User: The target is a DUF551 domain-containing protein from unclassified Caudoviricetes.

Target sequence: MAKLDRAKWPTLAKAFDEYGHSYKFDDMFDAKVRSDSNYVVLCWKIDEDFYEMADLASDGNGNWEMQNDMFDGISLKQWKSLKITPQCDWFTYDGDGN

Starting minibinder: FGFMRGLNEEDRRRFDRIIEIANEHIEEIEEAKRAGASDEELLEVARWAKVKAKLQVWAVFPANFLIKHKDNINMVLNELFDDALRRALQ

Structure prediction before any mutation:
Amino acid sequence: MAKLDRAKWPTLAKAFDEYGHSYKFDDMFDAKVRSDSNYVVLCWKIDEDFYEMADLASDGNGNWEMQNDMFDGISLKQWKSLKITPQCDWFTYDGDGN
Amino acid sequence: FGFMRGLNEEDRRRFDRIIEIANEHIEEIEEAKRAGASDEELLEVARWAKVKAKLQVWAVFPANFLIKHKDNINMVLNELFDDALRRALQ
Repeated sequence: MAKLDRAKWPTLAKAFDEYGHSYKFDDMFDAKVRSDSNYVVLCWKIDEDFYEMADLASDGNGNWEMQNDMFDGISLKQWKSLKITPQCDWFTYDGDGN
Repeated sequence: FGFMRGLNEEDRRRFDRIIEIANEHIEEIEEAKRAGASDEELLEVARWAKVKAKLQVWAVFPANFLIKHKDNINMVLNELFDDALRRALQ
């Protein structure tokens, strides 16, 4: 629903930008954050109805790692349709991250 | 999957659950086949089902488990979805 702020997620932003992609953390379109704030899915709009996603996990100490290669060719409908099973919910995180 | 013999009981159960999650999403491919999807449509259904399965796995388990086993998790998911797609396209 809302992009992540670099000021609230400084270690995530640094880790992502160190991968050297042509677009940066601050260019994201939207994000989904796991309730424990140790897993995120970031989304960028590349072109009309063409998005890319990256998923990153943290060890809880500010060390973030991409868990997969970039997911490309994602439609807006696909992004909005991502659902979590009842065992794991996507929640809006209202605190500072890492 | 040979690496599973070396896992402790808790991690073995987590990988069993990962396989279950994958198989639940693989059913979407088989249902699309039964509904008459073309080969091109099946490729897209499979691609998206695999993305959903991966994100569900990464959403469900502790981050330290996911980080530690990243390569094995990806191998399991890739192999299960490759097998399922091959079956659907036959």

All structures and binding effects here are computed rather than measured.

The first variant has Glu44Asp and Arg47Lys, in binder helix 3. Glu44 hydrogen-bonds to target Gln78, and Arg47 to the backbone of target Asp72 and Gly73. Would adopting it improve our hit?

Expert: Yes, a predicted improvement, making it the incumbent. Asp44 has no lasting contact, Lys47 rests against target Asp72, and binder Val51 gains target Leu82. With hydrogen bonds lost, the contacts leave the benefit unexplained.

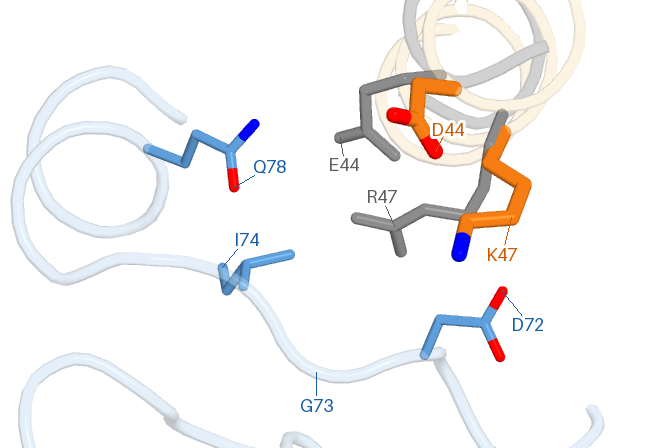
Arg47Lys and Glu44Asp near target Asp72 and Gln78, with old side chains gray, new ones orange and target residues blue. Each close-up shows one of several predicted models, with close polar atoms joined by dashes; some don't hold up in repeat predictions, and the text doesn't count them.

User: Binder Ala59 touches target Ile84, and Ile67, in helix 4, lies against target Ala57, Ser58 and Asp59. How does Ala59Leu with Ile67Asn affect affinity?

Expert: Negatively, by prediction. Leu59 adds target Arg34 and Tyr39, but Asn67 only grazes target Gln67 and the binder shifts. Crowding at 59 or lost packing at 67 could be responsible.

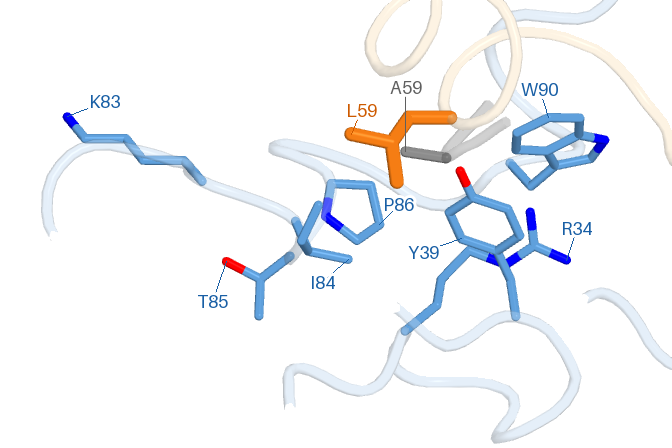
Ala59Leu beside target Arg34, Tyr39 and Ile84.

User: Binder Lys54, in helix 3, brushes target Asn68 and Phe71. Would Lys54Gln lose grip?

Expert: Yes, its predicted grip loosens greatly. Gln54 settles against target Phe71, while binder Val51 loses target Leu82. These small changes hardly explain so large a drop.

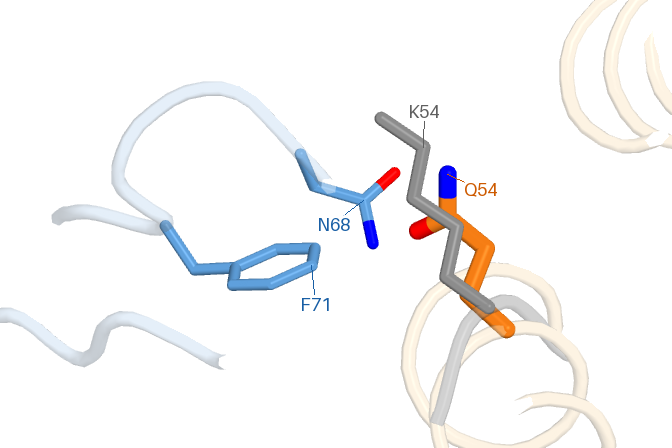
Lys54Gln beside target Asn68 and Phe71.

User: Binder Leu55 nestles against target Phe71, Leu82 and Ile84, Leu66 skims target Arg34 and Gln67, and Asn74 hydrogen-bonds to that glutamine's backbone. Would Leu55Val, Leu66Lys and Asn74Glu improve on the incumbent?

Expert: No, a predicted setback. Val55 no longer reaches target Ile84, Lys66 puts a positive charge near target Arg34, and Glu74 loses the backbone bond. Reduced packing, repulsion and the missing bond may each contribute.

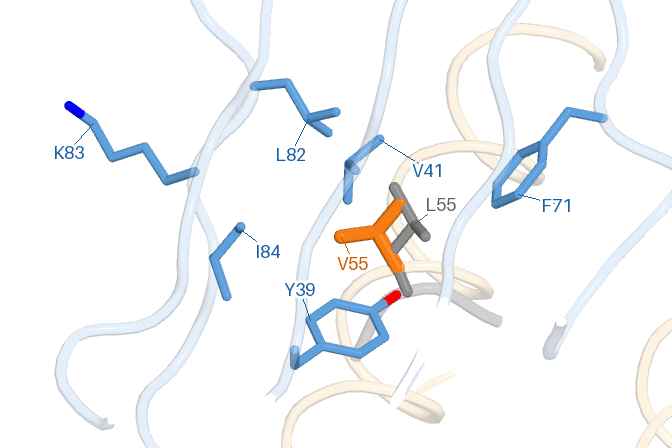
Leu55Val among target Phe71, Leu82 and Ile84.

User: Leu55Ala and Leu66Phe change the same leucines, now with Lys70Arg. Binder Lys70 salt-bridges to target Glu65, bonds to target Met66's backbone and touches target Gln67. Is the effect positive, negative or null?

Expert: Negative, as modelled. Ala55 keeps only target Leu82, Phe66 remains peripheral, and Arg70 loses the salt bridge despite keeping its charge. The losses at 55 and 70 are both plausible causes.

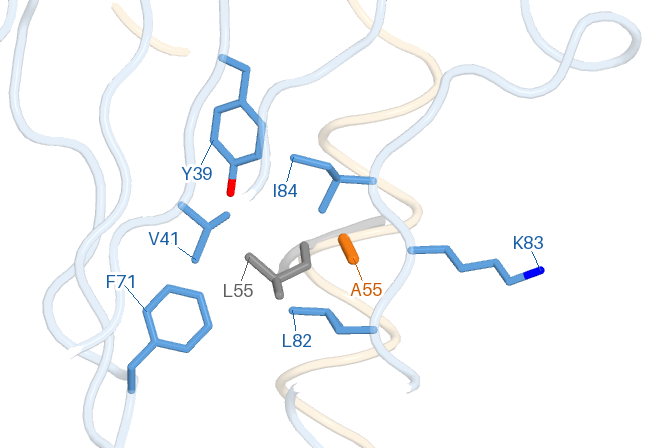
Leu55Ala facing target Phe71, Leu82 and Ile84.

User: Binder loop residue Pro62 grazes target Arg34, while Ile67 covers target Ala57 through Asp59. Would Pro62Tyr with Ile67Thr loosen the hold?

Expert: Yes, the expected hold is far weaker, and no reliable bound arrangement emerges. Removing proline may relax the loop, and threonine offers less nonpolar surface, but their effects cannot be separated.

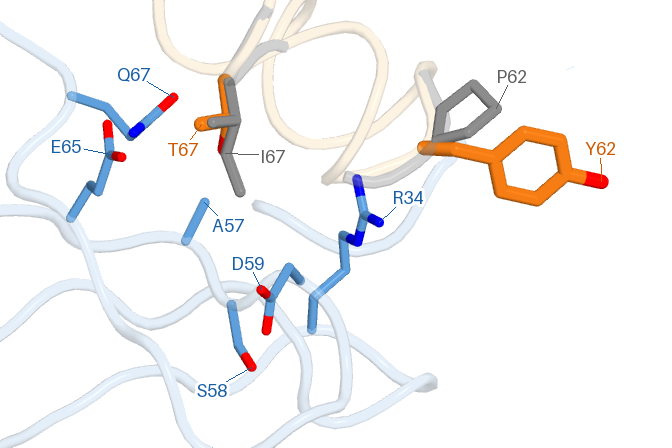
Pro62Tyr and Ile67Thr overlaid on the incumbent's pose, near target Arg34, Ala57 and Asp59.

User: Would Lys54Leu, replacing that light touch on target Asn68 and Phe71, give a better hit?

Expert: No, a computed step backward. Leu54 packs against both, but binder Trp58 loses its hydrogen bond to target Gln67, and binder Val51 and Ile67 lose some packing. The local gain may come at its neighbors' expense.

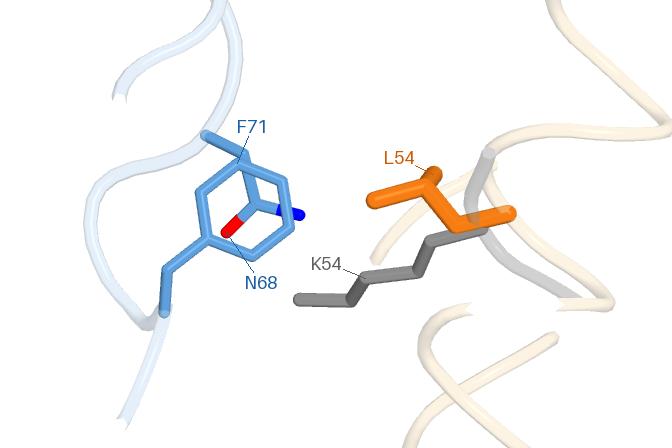
Lys54Leu next to target Asn68 and Phe71.

User: Binder Lys54 skims target Asn68 and Phe71, Ala59 meets target Ile84, and Asn74 bonds to target Gln67. What do Lys54Arg, Ala59Glu and Asn74Phe do to affinity?

Expert: The predicted effect is strongly negative, with no dependable placement of the binder. Glutamate may sit poorly beside nonpolar target Ile84, and phenylalanine cannot supply asparagine's side-chain hydrogen bond.

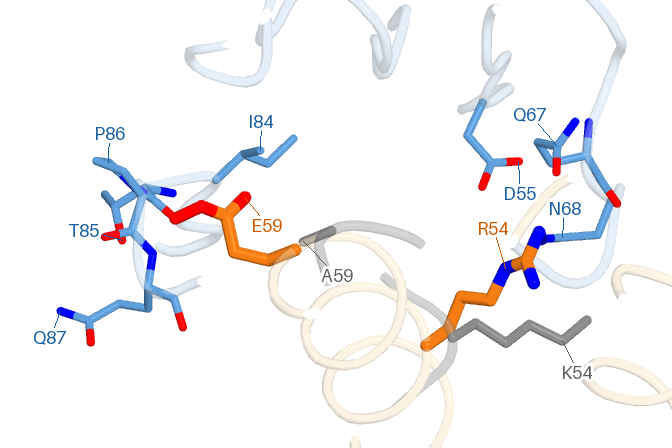
Ala59Glu and Lys54Arg near target Asn68 and Ile84.

User: Binder Val60, ending helix 3, lightly touches target Arg34 and Pro86. Would Val60Trp lose grip?

Expert: No, its modelled grip stays about the same, so the incumbent stands. Trp60 leans on target Gln87, while binder Val51 loses target Leu82. This position probably lies on the rim, with room to spare.

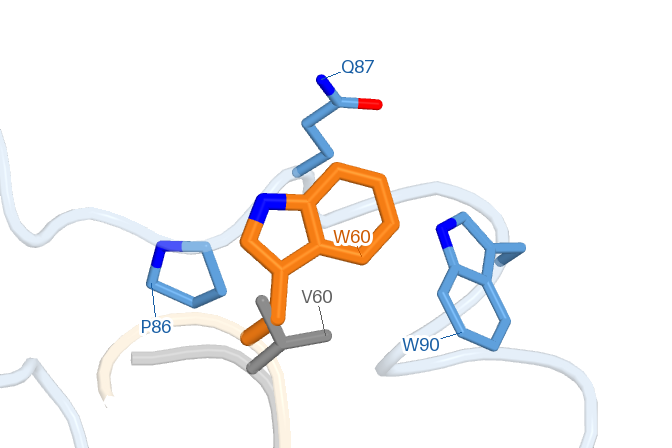
Val60Trp near target Pro86, Gln87 and Trp90.

User: Would Leu55His with Asn74Asp be an upgrade? The leucine contacts target Phe71, Leu82 and Ile84, and the asparagine bonds to target Gln67's backbone.

Expert: No, a large predicted setback, without a trustworthy complex. Histidine is probably too polar for that patch, and charged aspartate cannot donate a hydrogen bond to a backbone carbonyl.

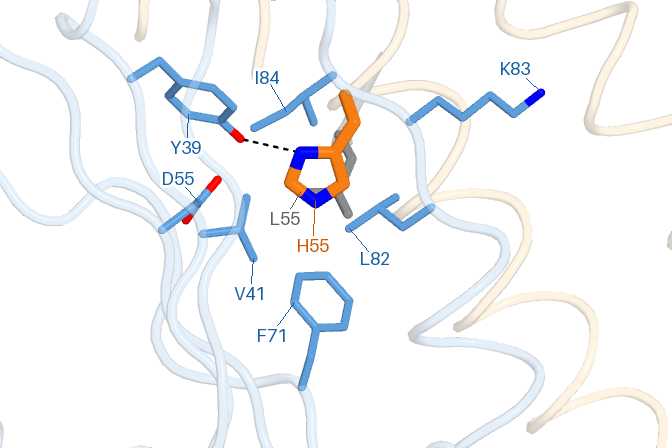
Leu55His amid target Val41, Phe71 and Leu82.

User: Is Leu55Ala alone, trimming the leucine from that same patch, positive, negative or null?

Expert: Strongly negative in the prediction, with no credible docking. This isolates Leu55, whose nonpolar bulk likely anchors the binder. Why the swap hurts less alongside Leu66Phe and Lys70Arg is unclear.

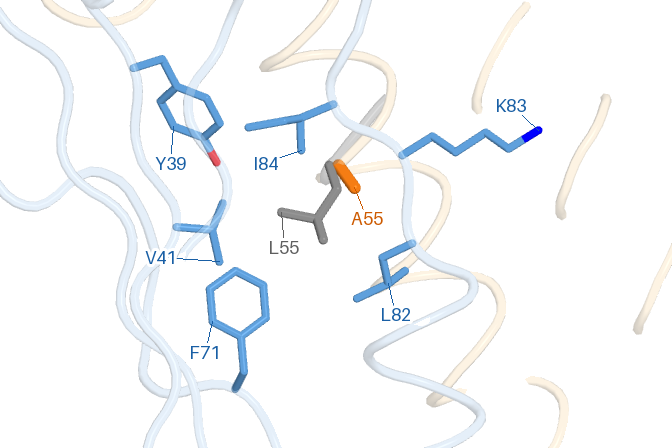
Leu55Ala superimposed on the incumbent's pose, near target Phe71, Leu82 and Ile84.

User: Binder Trp58, in helix 3, presses against target Tyr39, Gln67 and Asn68, hydrogen-bonds to that glutamine, and bonds through its backbone to target Arg34. Would Trp58Gly weaken the grip?

Expert: No, the predicted grip tightens greatly, and this becomes the incumbent. Gly58 keeps the backbone bond, while binder Leu55, Ala63 and Leu66 gain target Val41, Asn38 and Tyr39, respectively. Despite its own contacts, the bulky ring probably keeps the surrounding surfaces apart.

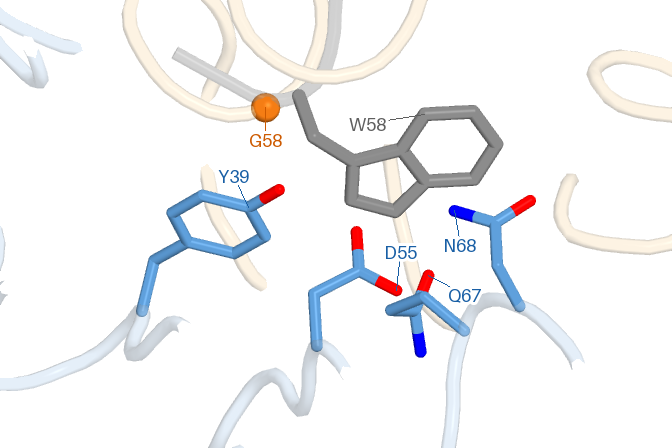
Trp58Gly beside target Tyr39, Gln67 and Asn68.

User: Binder Ile21, in helix 2, has no stable target contact, while Trp48 lies against target Ile74, Gln78 and Leu82. Would Ile21Arg with Trp48Gln improve our hit?

Expert: No, a setback is expected. Arg21 hydrogen-bonds to target Thr92 and Gln48 to target Gln78, but these bonds apparently cannot replace the tryptophan's broad packing.

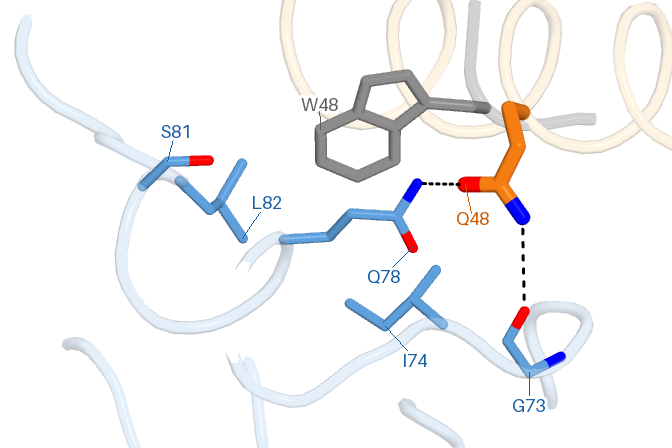
Trp48Gln beside target Ile74, Gln78 and Leu82.

User: Binder Gly58 and Phe61 both bond through their backbones to target Arg34, and Ile21 stays unengaged. Which way do Ile21Trp, Gly58Met and Phe61Asp move affinity?

Expert: Sharply downward, by computation, leaving no reliable binding geometry. Renewed bulk at 58 would fit the tryptophan result, though the other swaps may contribute.

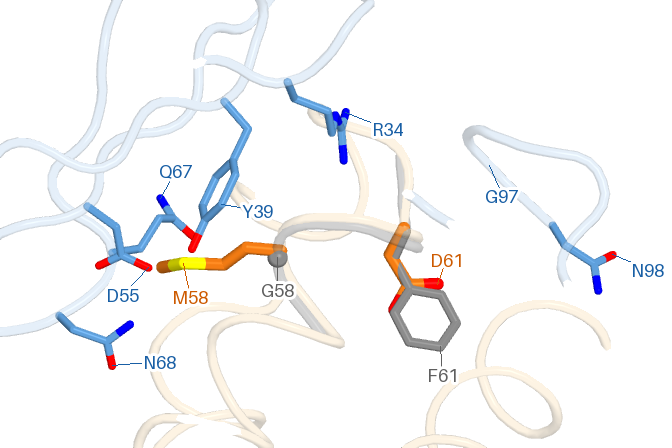
Gly58Met and Phe61Asp placed on the incumbent's pose, near target Arg34, Tyr39 and Gln67.

User: Binder Arg17 and His25, in helix 2, make no consistent target contact. Would Arg17Glu with His25Tyr cost any grip?

Expert: No, the predicted grip is essentially unchanged, and the incumbent stays. Neither new residue engages the target, which probably explains why even a charge reversal is tolerated.

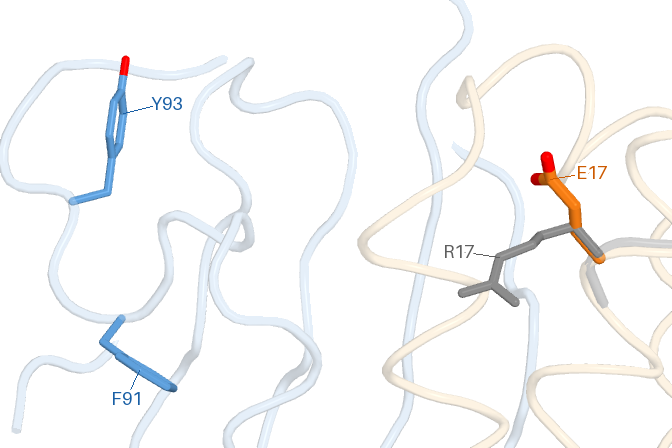
Arg17Glu with target Phe91 and Tyr93.

User: Binder Val60 now brushes target Arg34 and Asn98. Would Val60Gln beat the incumbent?

Expert: No, it is modelled as a lateral change and is not kept. Gln60 only grazes target Arg34, Trp90 and Phe91, again suggesting a permissive edge.

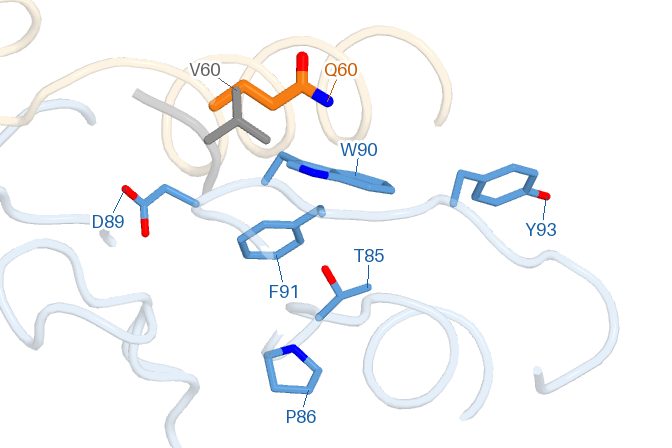
Val60Gln near target Trp90 and Phe91.

User: Binder Lys54 now packs against target Asn68 and Phe71, hydrogen-bonding to the former. Phe61's backbone bonds to target Arg34, and Ile67 covers target Ala57 through Asp59 plus Glu65. Is combining Lys54Gln, Phe61Asn and Ile67Arg positive, negative or null?

Expert: Positive, as predicted, giving a new incumbent. Gln54 keeps target Phe71, Asn61 keeps the backbone bond, and Arg67 lies along target Ala57 through Asp59. Binder Ala59 gains a backbone bond to target Arg34. Arginine may suit the acidic surroundings of target Asp59, but no single swap can be credited. Lys54Gln alone fares far worse in an earlier background, so its cost is either context-dependent or outweighed here.

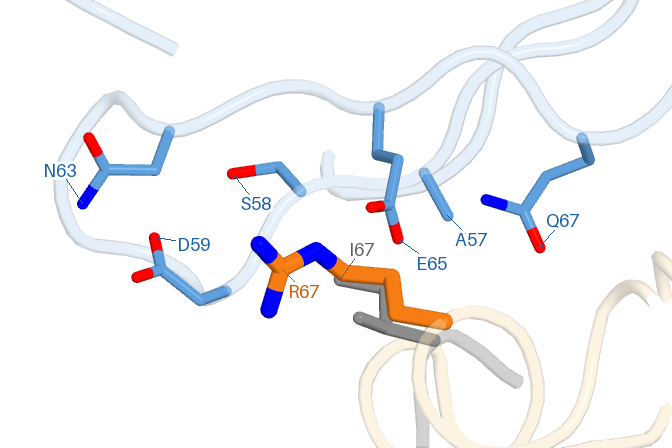
Ile67Arg beside target Ala57, Ser58, Asp59 and Glu65.

User: Which design is best overall, and what does this target want?

Expert: The best carries Glu44Asp, Arg47Lys, Lys54Gln, Trp58Gly, Phe61Asn and Ile67Arg. Its interface is confidently modelled, and its predicted binding is far better than the start's.

Final sequence: FGFMRGLNEEDRRRFDRIIEIANEHIEEIEEAKRAGASDEELLDVAKWAKVKAQLQVGAVNPANFLRKHKDNINMVLNELFDDALRRALQ

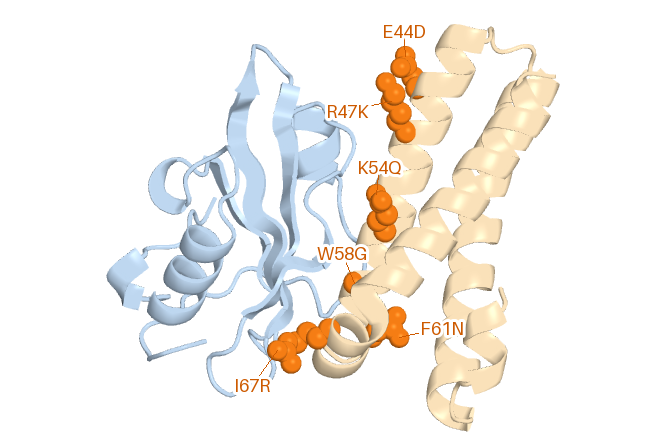
The final complex, with the target pale blue, the binder pale orange and side chains that differ from the start as orange spheres.

The predictions favor large nonpolar side chains on binder helix 3: Trp48 against target Ile74 and Leu82, and Leu55 against target Val41, Phe71 and Leu82. They favor glycine at 58, with the binder backbone at 58, 59 and 61 bonding to target Arg34. On helix 4, they favor a long side chain at 67 along target Ala57 through Asp59, Lys70 paired with target Glu65, and Asn74 bonding to target Gln67's backbone, although that evidence comes from combined swaps.

They disfavor shrinking binder Leu55 or filling position 58 and, less certainly, enlarging Ala59 or putting positive charge at 66, near target Arg34. Binder position 54 needs testing in each background, while 17, 25 and 60 appear tolerant.